# Minibinder replacements against a SnoaL-like protein

The target is a SnoaL-like domain-containing protein from leotiomyceta, possibly a single domain of it.

Target sequence: MPDQFTLLALTSRDAVVDALHRCILGIDSNNRNLFESGCLKNEDMTFIAGPVTKKSWTAIRDFFDKAFDLVTTHVSSNIRVELEDGADTASLTAHVIAYHVRPEDALRLENTSYTVACLYFMDLVRDGNDGLWKIKKWQLKYLWTTGDRGVVDR

Starting binder sequence: MKKHEEELVEKLAKAAKKKGNDLLIFVAVNSYYPGMADPDEVNLDPEEIEAVRNHYDEVDDALEEVLENQEKGFSFDDLAEMLEEAIEEIIRKR

Modelled complex:
Amino acid sequence: MPDQFTLLALTSRDAVVDALHRCILGIDSNNRNLFESGCLKNEDMTFIAGPVTKKSWTAIRDFFDKAFDLVTTHVSSNIRVELEDGADTASLTAHVIAYHVRPEDALRLENTSYTVACLYFMDLVRDGNDGLWKIKKWQLKYLWTTGDRGVVDR
Amino acid sequence: MKKHEEELVEKLAKAAKKKGNDLLIFVAVNSYYPGMADPDEVNLDPEEIEAVRNHYDEVDDALEEVLENQEKGFSFDDLAEMLEEAIEEIIRKR
Repeated sequence: MPDQFTLLALTSRDAVVDALHRCILGIDSNNRNLFESGCLKNEDMTFIAGPVTKKSWTAIRDFFDKAFDLVTTHVSSNIRVELEDGADTASLTAHVIAYHVRPEDALRLENTSYTVACLYFMDLVRDGNDGLWKIKKWQLKYLWTTGDRGVVDR
Repeated sequence: MKKHEEELVEKLAKAAKKKGNDLLIFVAVNSYYPGMADPDEVNLDPEEIEAVRNHYDEVDDALEEVLENQEKGFSFDDLAEMLEEAIEEIIRKR
């Protein structure tokens, strides 16, 4: 059964990449359903940033709730997918630069922002129920940051 | 990128967790990964969090100074204790 978030005529590689894009566009468009459509949403889902590990969908959802309180832009690039023909598991690496501003500042000519440049390392599985790829492991490696941490540390 | 500092912060956060000191965990994690501290792992009063945020520059300086002592052979347990003393002094400045 096609899900409302399904794009038709994707190659297998593009279908895996679409899971990443649904998640980051979900955050950036304040669309929780789109974000969740890229998530495995069970006890095995894991999010990792340095010494921080969030394990389980509930913990990850609650953590990402804070991201929806900001105006963000995630720019992904240099995406590499490892996927065998017919497989239901895949891995993905990418650059992601994430920009954060407070909502009240977003359209000002001068604003306070926080930016983090990361590598993403992801493990994904194909969900047999809706045919969509879902992120099982979401690992960030920080490369550099700039701006005011107070934007995200609230 | 300072790969060395990332590894030191991770080990310092571990030592802080072993001490059961949620304020140290928050300081160590939030300095390099702001906003990433789990509310459930940092069971702090809002006043404690705000005190750290109002003194970011001093807290950052204290953290960096403490981490520099790693090269002098101090254990991460010793570094966590040094950080605890420094942070308490900064927060109690009034």

Every structure and binding outcome here comes from computation, and nothing has been measured.

## Trial 1: Gly35Pro

Suppose Gly35Pro were introduced into the starting binder. What would happen to its predicted binding?

Result: It would probably weaken, so the starting design remains the parent, the best so far. The binder's loop residue Gly35 only grazes target Phe63, Val152 and Asp153, yet with proline the complex has no reliable pose. The loop may need a backbone shape that glycine allows and proline's ring restricts.

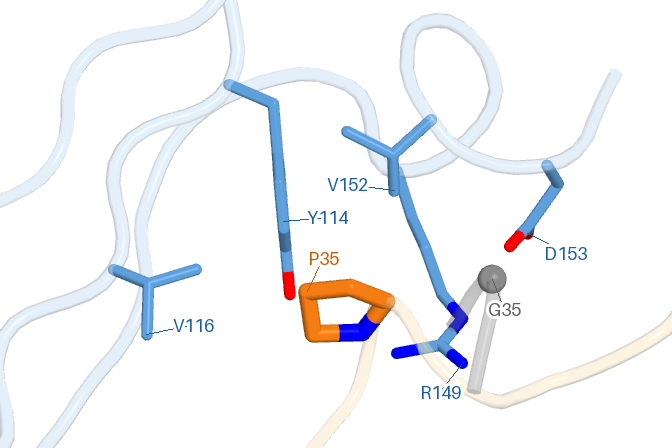
Gly35Pro near target Tyr114, Arg149, Val152 and Asp153, with the old side chain gray, the new one orange and target residues blue. In every panel, a dashed line is a polar contact in that particular model; the text counts only contacts that most of the models share.

## Trial 2: Arg53Leu

If the Arg53Leu variant were made, would it be expected to lose grip on the target?

Result: Yes, its predicted grip would loosen. Arg53, in the binder's third helix, rests against target Asp153 and forms a salt bridge with it, despite the like charge of target Arg154 nearby. Leucine cannot form that bridge, which may be why the variant cannot be placed with confidence.

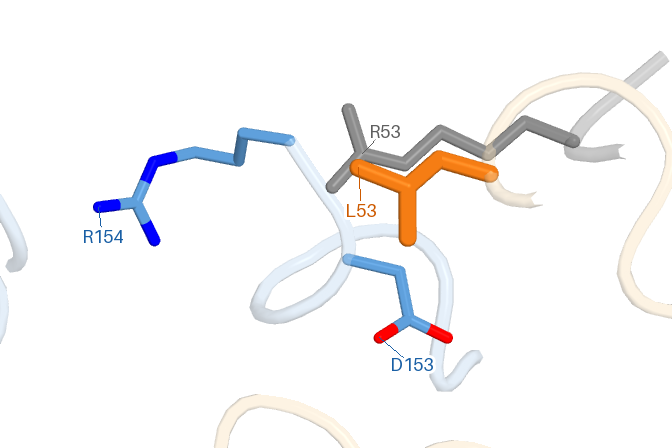
Arg53Leu beside target Asp153 and Arg154.

## Trial 3: Glu10Tyr + Arg53Ile

If we make Glu10Tyr + Arg53Ile, do we lose predicted affinity?

Result: Yes, modelled affinity falls. In the parent, Glu10 of the first helix lies against target Pro51, and Arg53 pairs with target Asp153. The variant has no dependable pose. Losing the charge pair is a plausible cause, but the two replacements cannot be judged separately.

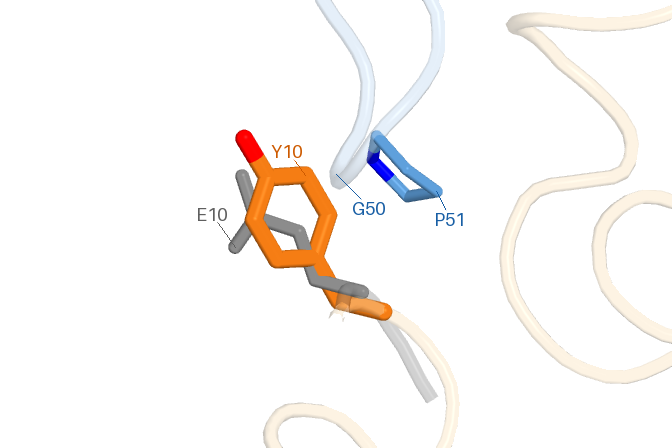
Glu10Tyr near target Gly50 and Pro51, with the variant laid onto the parent's pose.

## Trial 4: Glu10Asp

What does Glu10Asp do to predicted affinity for the target?

Result: It leaves it about unchanged, and the parent stays. Where the binder's glutamate leans on target Pro51, the shorter aspartate only brushes Gly50 and Pro51. Neither target residue offers a positive charge, so glutamate's longer reach may be worth little.

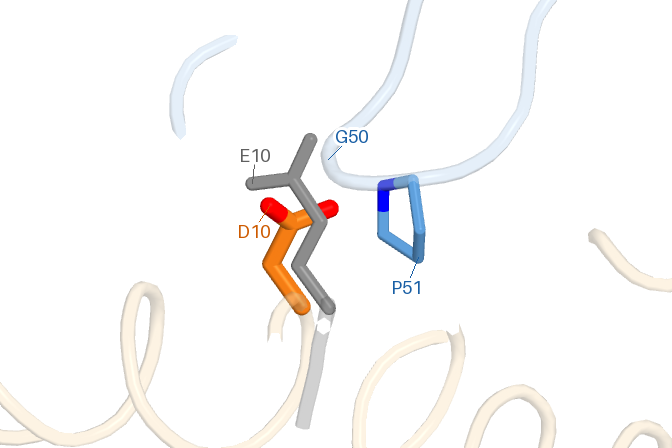
Glu10Asp beside target Gly50 and Pro51.

## Trial 5: Arg53Met

Is Arg53Met predicted to be harmful or helpful?

Result: Harmful, apparently. Methionine is long and flexible like the binder's arginine, but has no charge to offer target Asp153, and no trustworthy pose emerges. Length alone seems insufficient here.

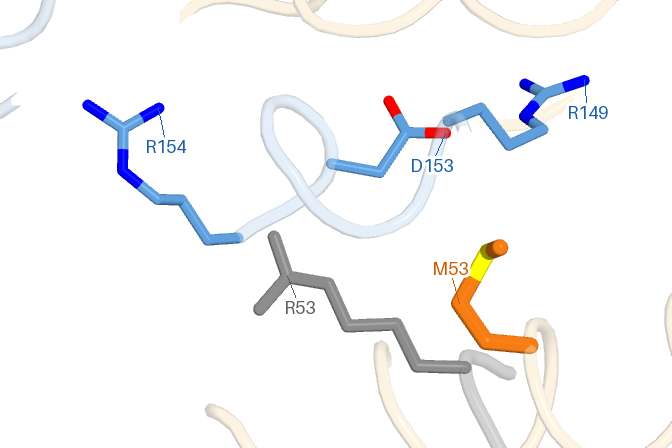
Arg53Met near target Arg149, Asp153 and Arg154.

## Trial 6: Pro34Asp

Suppose Pro34Asp were introduced. How would the modelled binding respond?

Result: It would probably weaken. The binder's loop residue Pro34 nestles against target Tyr114, Arg149 and Val152, while the aspartate variant's placement is uncertain. Although aspartate could in principle pair with Arg149, it gives up a nonpolar ring that probably both fits this patch and stiffens the loop.

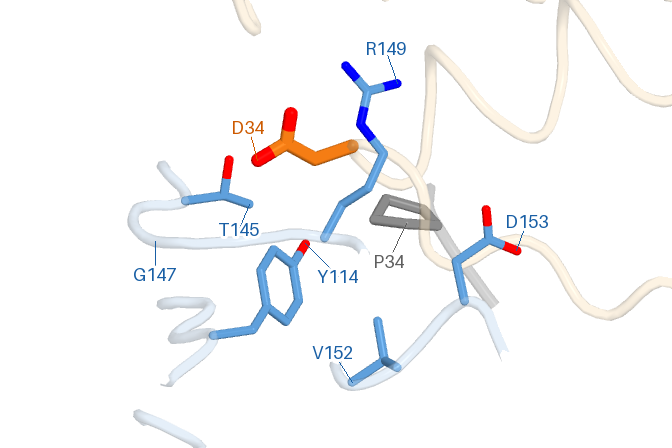
Pro34Asp near target Tyr114, Arg149, Val152 and Asp153, with the variant laid onto the parent's pose.

## Trial 7: Glu10Val

Would the Glu10Val variant be expected to lose its hold on the target?

Result: No, its predicted hold would tighten, and it becomes the parent. Valine sits against both target Gly50 and Pro51, where glutamate engaged only Pro51. A compact nonpolar group plausibly suits this uncharged loop. Elsewhere, binder Glu6 gains contact with Gly50 and a hydrogen bond to its backbone, and the backbone of binder Ser31 hydrogen-bonds to target Arg149.

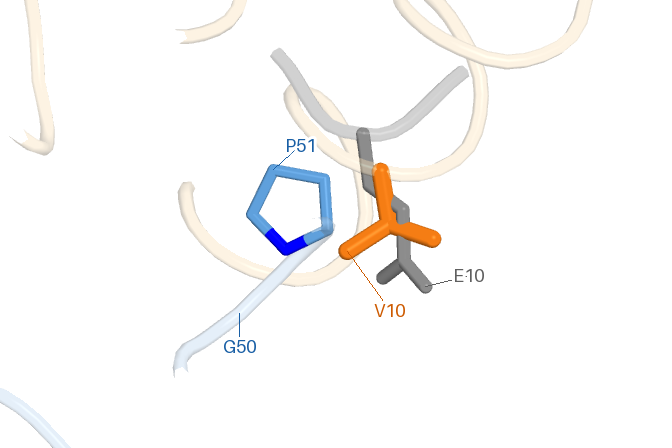
Glu10Val beside target Gly50 and Pro51.

## Trial 8: Tyr33Phe

If we make Tyr33Phe, does computed affinity drop?

Result: Yes, it is predicted to fall. At this binder loop position, both rings lie against target Ala49, Gly50, Pro51 and Tyr142. The bond from binder Ser31 to target Arg149 disappears, but the ring's own contacts do not explain why removing the hydroxyl matters.

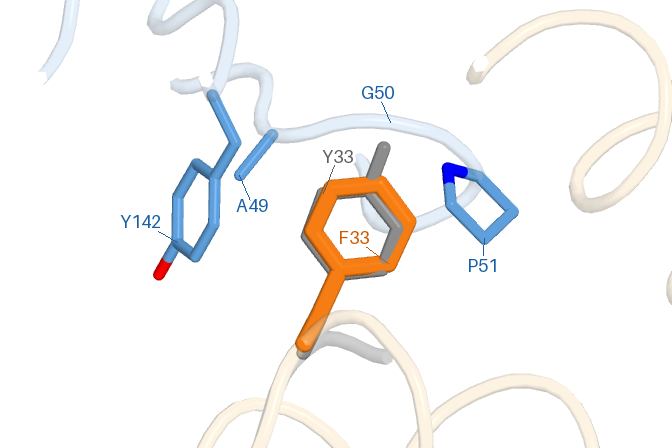
Tyr33Phe among target Ala49, Gly50, Pro51 and Tyr142.

## Trial 9: Asp38Ser + Arg53Ile

What does Asp38Ser + Arg53Ile do to modelled affinity?

Result: It lowers the predicted affinity sharply. The binder's loop residue Asp38 only skims target Lys54 and Lys66, while Arg53 holds its salt bridge to target Asp153. With both charges gone, no convincing pose remains. The earlier trials cast suspicion on position 53, but serine may contribute too.

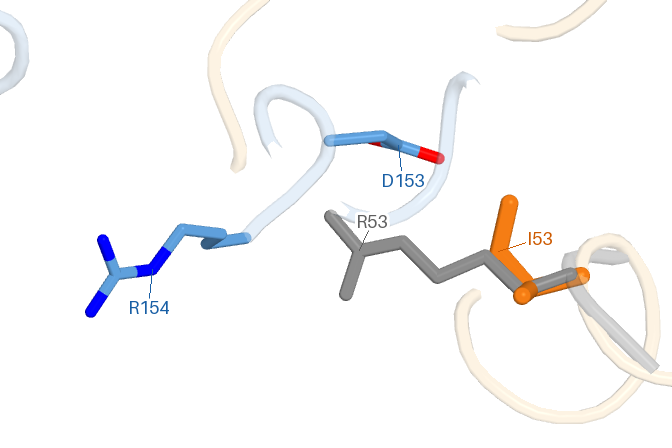
Arg53Ile near target Asp153 and Arg154, with the variant laid onto the parent's pose.

## Trial 10: Glu6Gln

Is Glu6Gln expected to hurt or help binding?

Result: It hurts, according to the prediction. Glu6, in the binder's first helix, forms a salt bridge with target Lys141 and both touches and hydrogen-bonds to Gly50. Neutral glutamine keeps none of this, making only faint contact with target Tyr142 and Leu143. Binder Lys3 also ends up near the like-charged Lys141, so the acid appears useful in this parent.

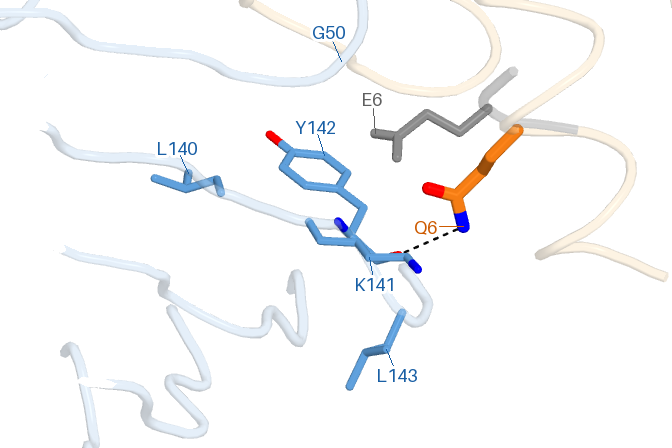
Glu6Gln near target Gly50, Lys141, Tyr142 and Leu143.

## Trial 11: Arg53Lys

Suppose Arg53Lys were introduced. What would become of the predicted binding?

Result: It would probably weaken. Lysine preserves the salt bridge to target Asp153 but loses arginine's snug fit against it, and a new hydrogen bond from binder Gly35's backbone to target Lys66 does not compensate. This position seems to need arginine's broad, flat end as well as its charge.

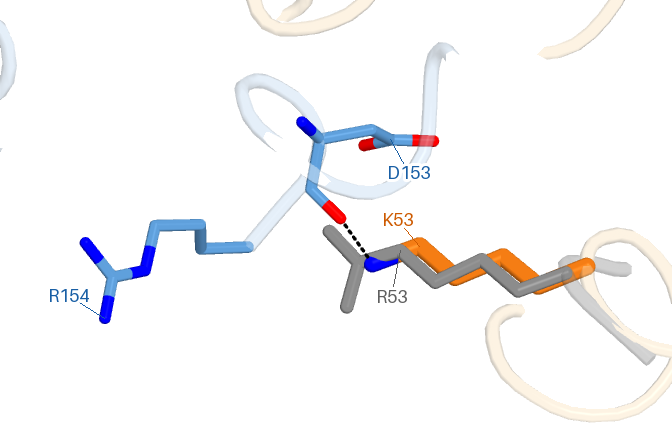
Arg53Lys beside target Asp153 and Arg154.

## Trial 12: Tyr56Arg

If the Tyr56Arg variant were made, would its modelled grip slacken?

Result: Yes, it is predicted to loosen. Tyr56, in the binder's fourth helix, lies along target Arg149 and hydrogen-bonds to Asp153. Arginine still touches Arg149, hydrogen-bonds with both residues and adds a salt bridge to Asp153. However, it brings a positive charge next to Arg149, and that repulsion may outweigh the new bonds.

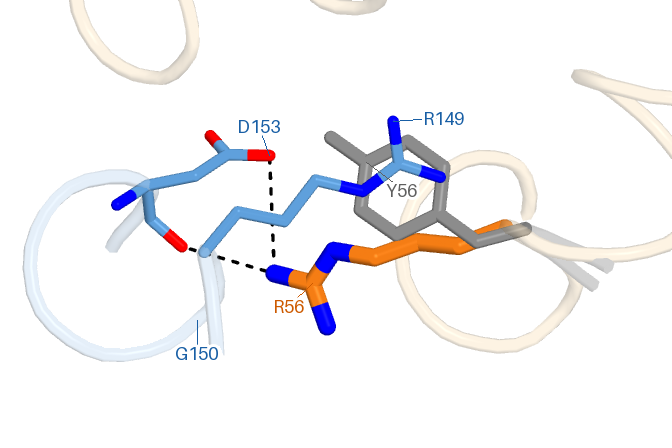
Tyr56Arg near target Arg149, Gly150 and Asp153.

## Trial 13: Tyr33Phe + Tyr56Arg

If we make Tyr33Phe + Tyr56Arg, do we give up predicted affinity?

Result: Yes, computed affinity falls, as it does with each replacement alone. Binder Phe33 keeps target Gly50, Pro51 and Tyr142 but loses Ala49. Binder Arg56 bridges to target Asp153, yet faces the charge of Arg149 without the tyrosine's close fit.

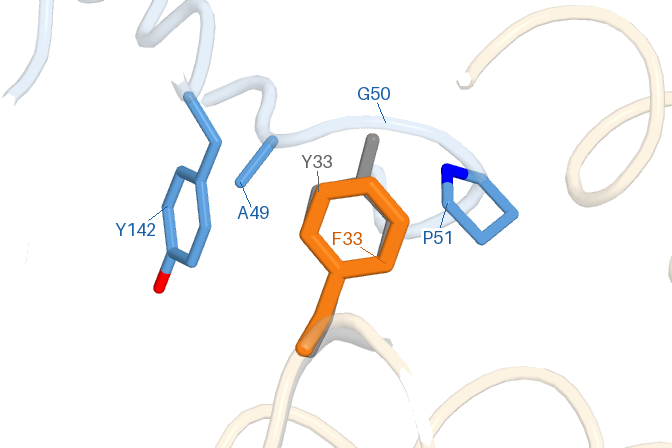
Tyr33Phe among target Ala49, Gly50, Pro51 and Tyr142.

## Trial 14: Asn30Tyr

What does Asn30Tyr do to expected affinity?

Result: It raises the predicted affinity, and this variant becomes the parent. Asn30, in the binder's second helix, offers a hydrogen bond to target Asp153. Tyrosine also bonds there, lays its ring against Arg149 and Asp153, and hydrogen-bonds to Arg149 through its backbone. A neutral ring with a polar tip plausibly suits these opposite charges.

Binder Val29 also gains contact with target Val52, as do binder Asp38 and Pro39 with target Arg154. The gain comes despite three lost binder-to-target links: the Glu6–Lys141 salt bridge, the Ser31–Arg149 hydrogen bond and the Pro34–Val152 contact.

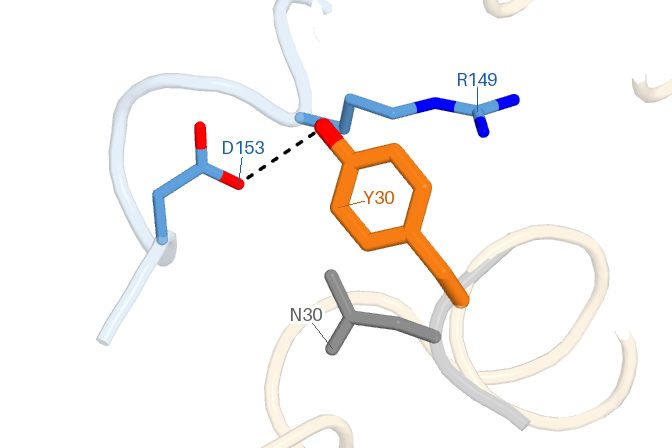
Asn30Tyr beside target Arg149 and Asp153.

## Trial 15: Ile25Tyr + His55Asn

Is Ile25Tyr + His55Asn predicted to be harmful or helpful?

Result: Helpful, apparently, and both replacements are kept. In the binder's second helix, Ile25 has no lasting target contact, while tyrosine just reaches target Pro51 and Val52. Binder loop position 55 makes no steady contact before or after. Binder Lys14 now meets Pro51, and Glu6 loses its contacts with target Gly50. These shifts do not clearly explain the gain, and neither replacement can be credited alone.

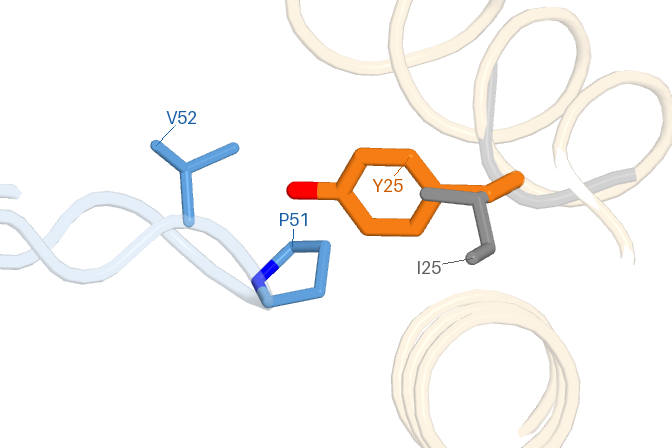
Ile25Tyr near target Pro51 and Val52.

## The overall best design

The best design carries Glu10Val + Ile25Tyr + Asn30Tyr + His55Asn. Its predicted binding is far better than that of the starting binder, and its interface is modelled with confidence.

Final binder sequence: MKKHEEELVVKLAKAAKKKGNDLLYFVAVYSYYPGMADPDEVNLDPEEIEAVRNNYDEVDDALEEVLENQEKGFSFDDLAEMLEEAIEEIIRKR

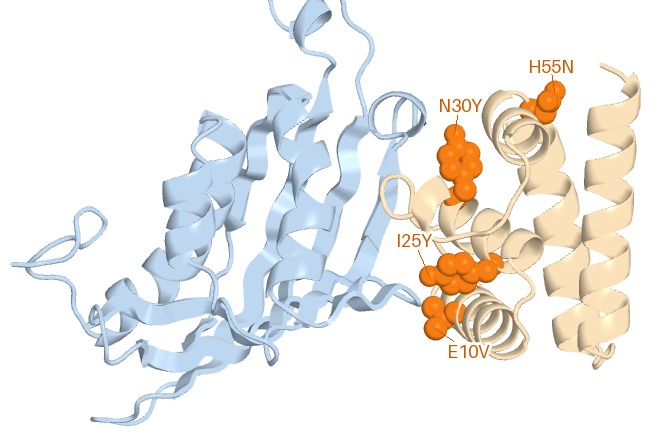
The whole final complex, with the target pale blue, the binder pale orange and side chains that differ from the start as orange spheres.

## What does this target want from a binder?

Around target Arg149 and Asp153, the predictions favor arginine at binder position 53 and tyrosines at 30 and 56, with binder Asp60 forming a salt bridge to Arg149. They disfavor leucine, methionine and even lysine at 53, and arginine at 56 despite its added salt bridge.

At the target's Gly50–Pro51 loop, they favor a compact nonpolar valine at binder position 10 over either acid. Nearby, they prefer glutamate to glutamine at position 6. Its salt bridge to target Lys141 comes and goes between models, but appears in the final one.

In the binder's central loop, they favor keeping Tyr33 against target Ala49, Gly50, Pro51 and Tyr142, Pro34 against target Tyr114 and Arg149, and glycine at 35. Binder Met36 lies against target Phe47, Ala49, Phe63 and Tyr142, which suggests a need for a nonpolar side chain, though no trial tests it. Tyr25 and Asn55 are supported only as a pair. Within the loop, the predictions advise avoiding phenylalanine at 33, aspartate at 34 and proline at 35.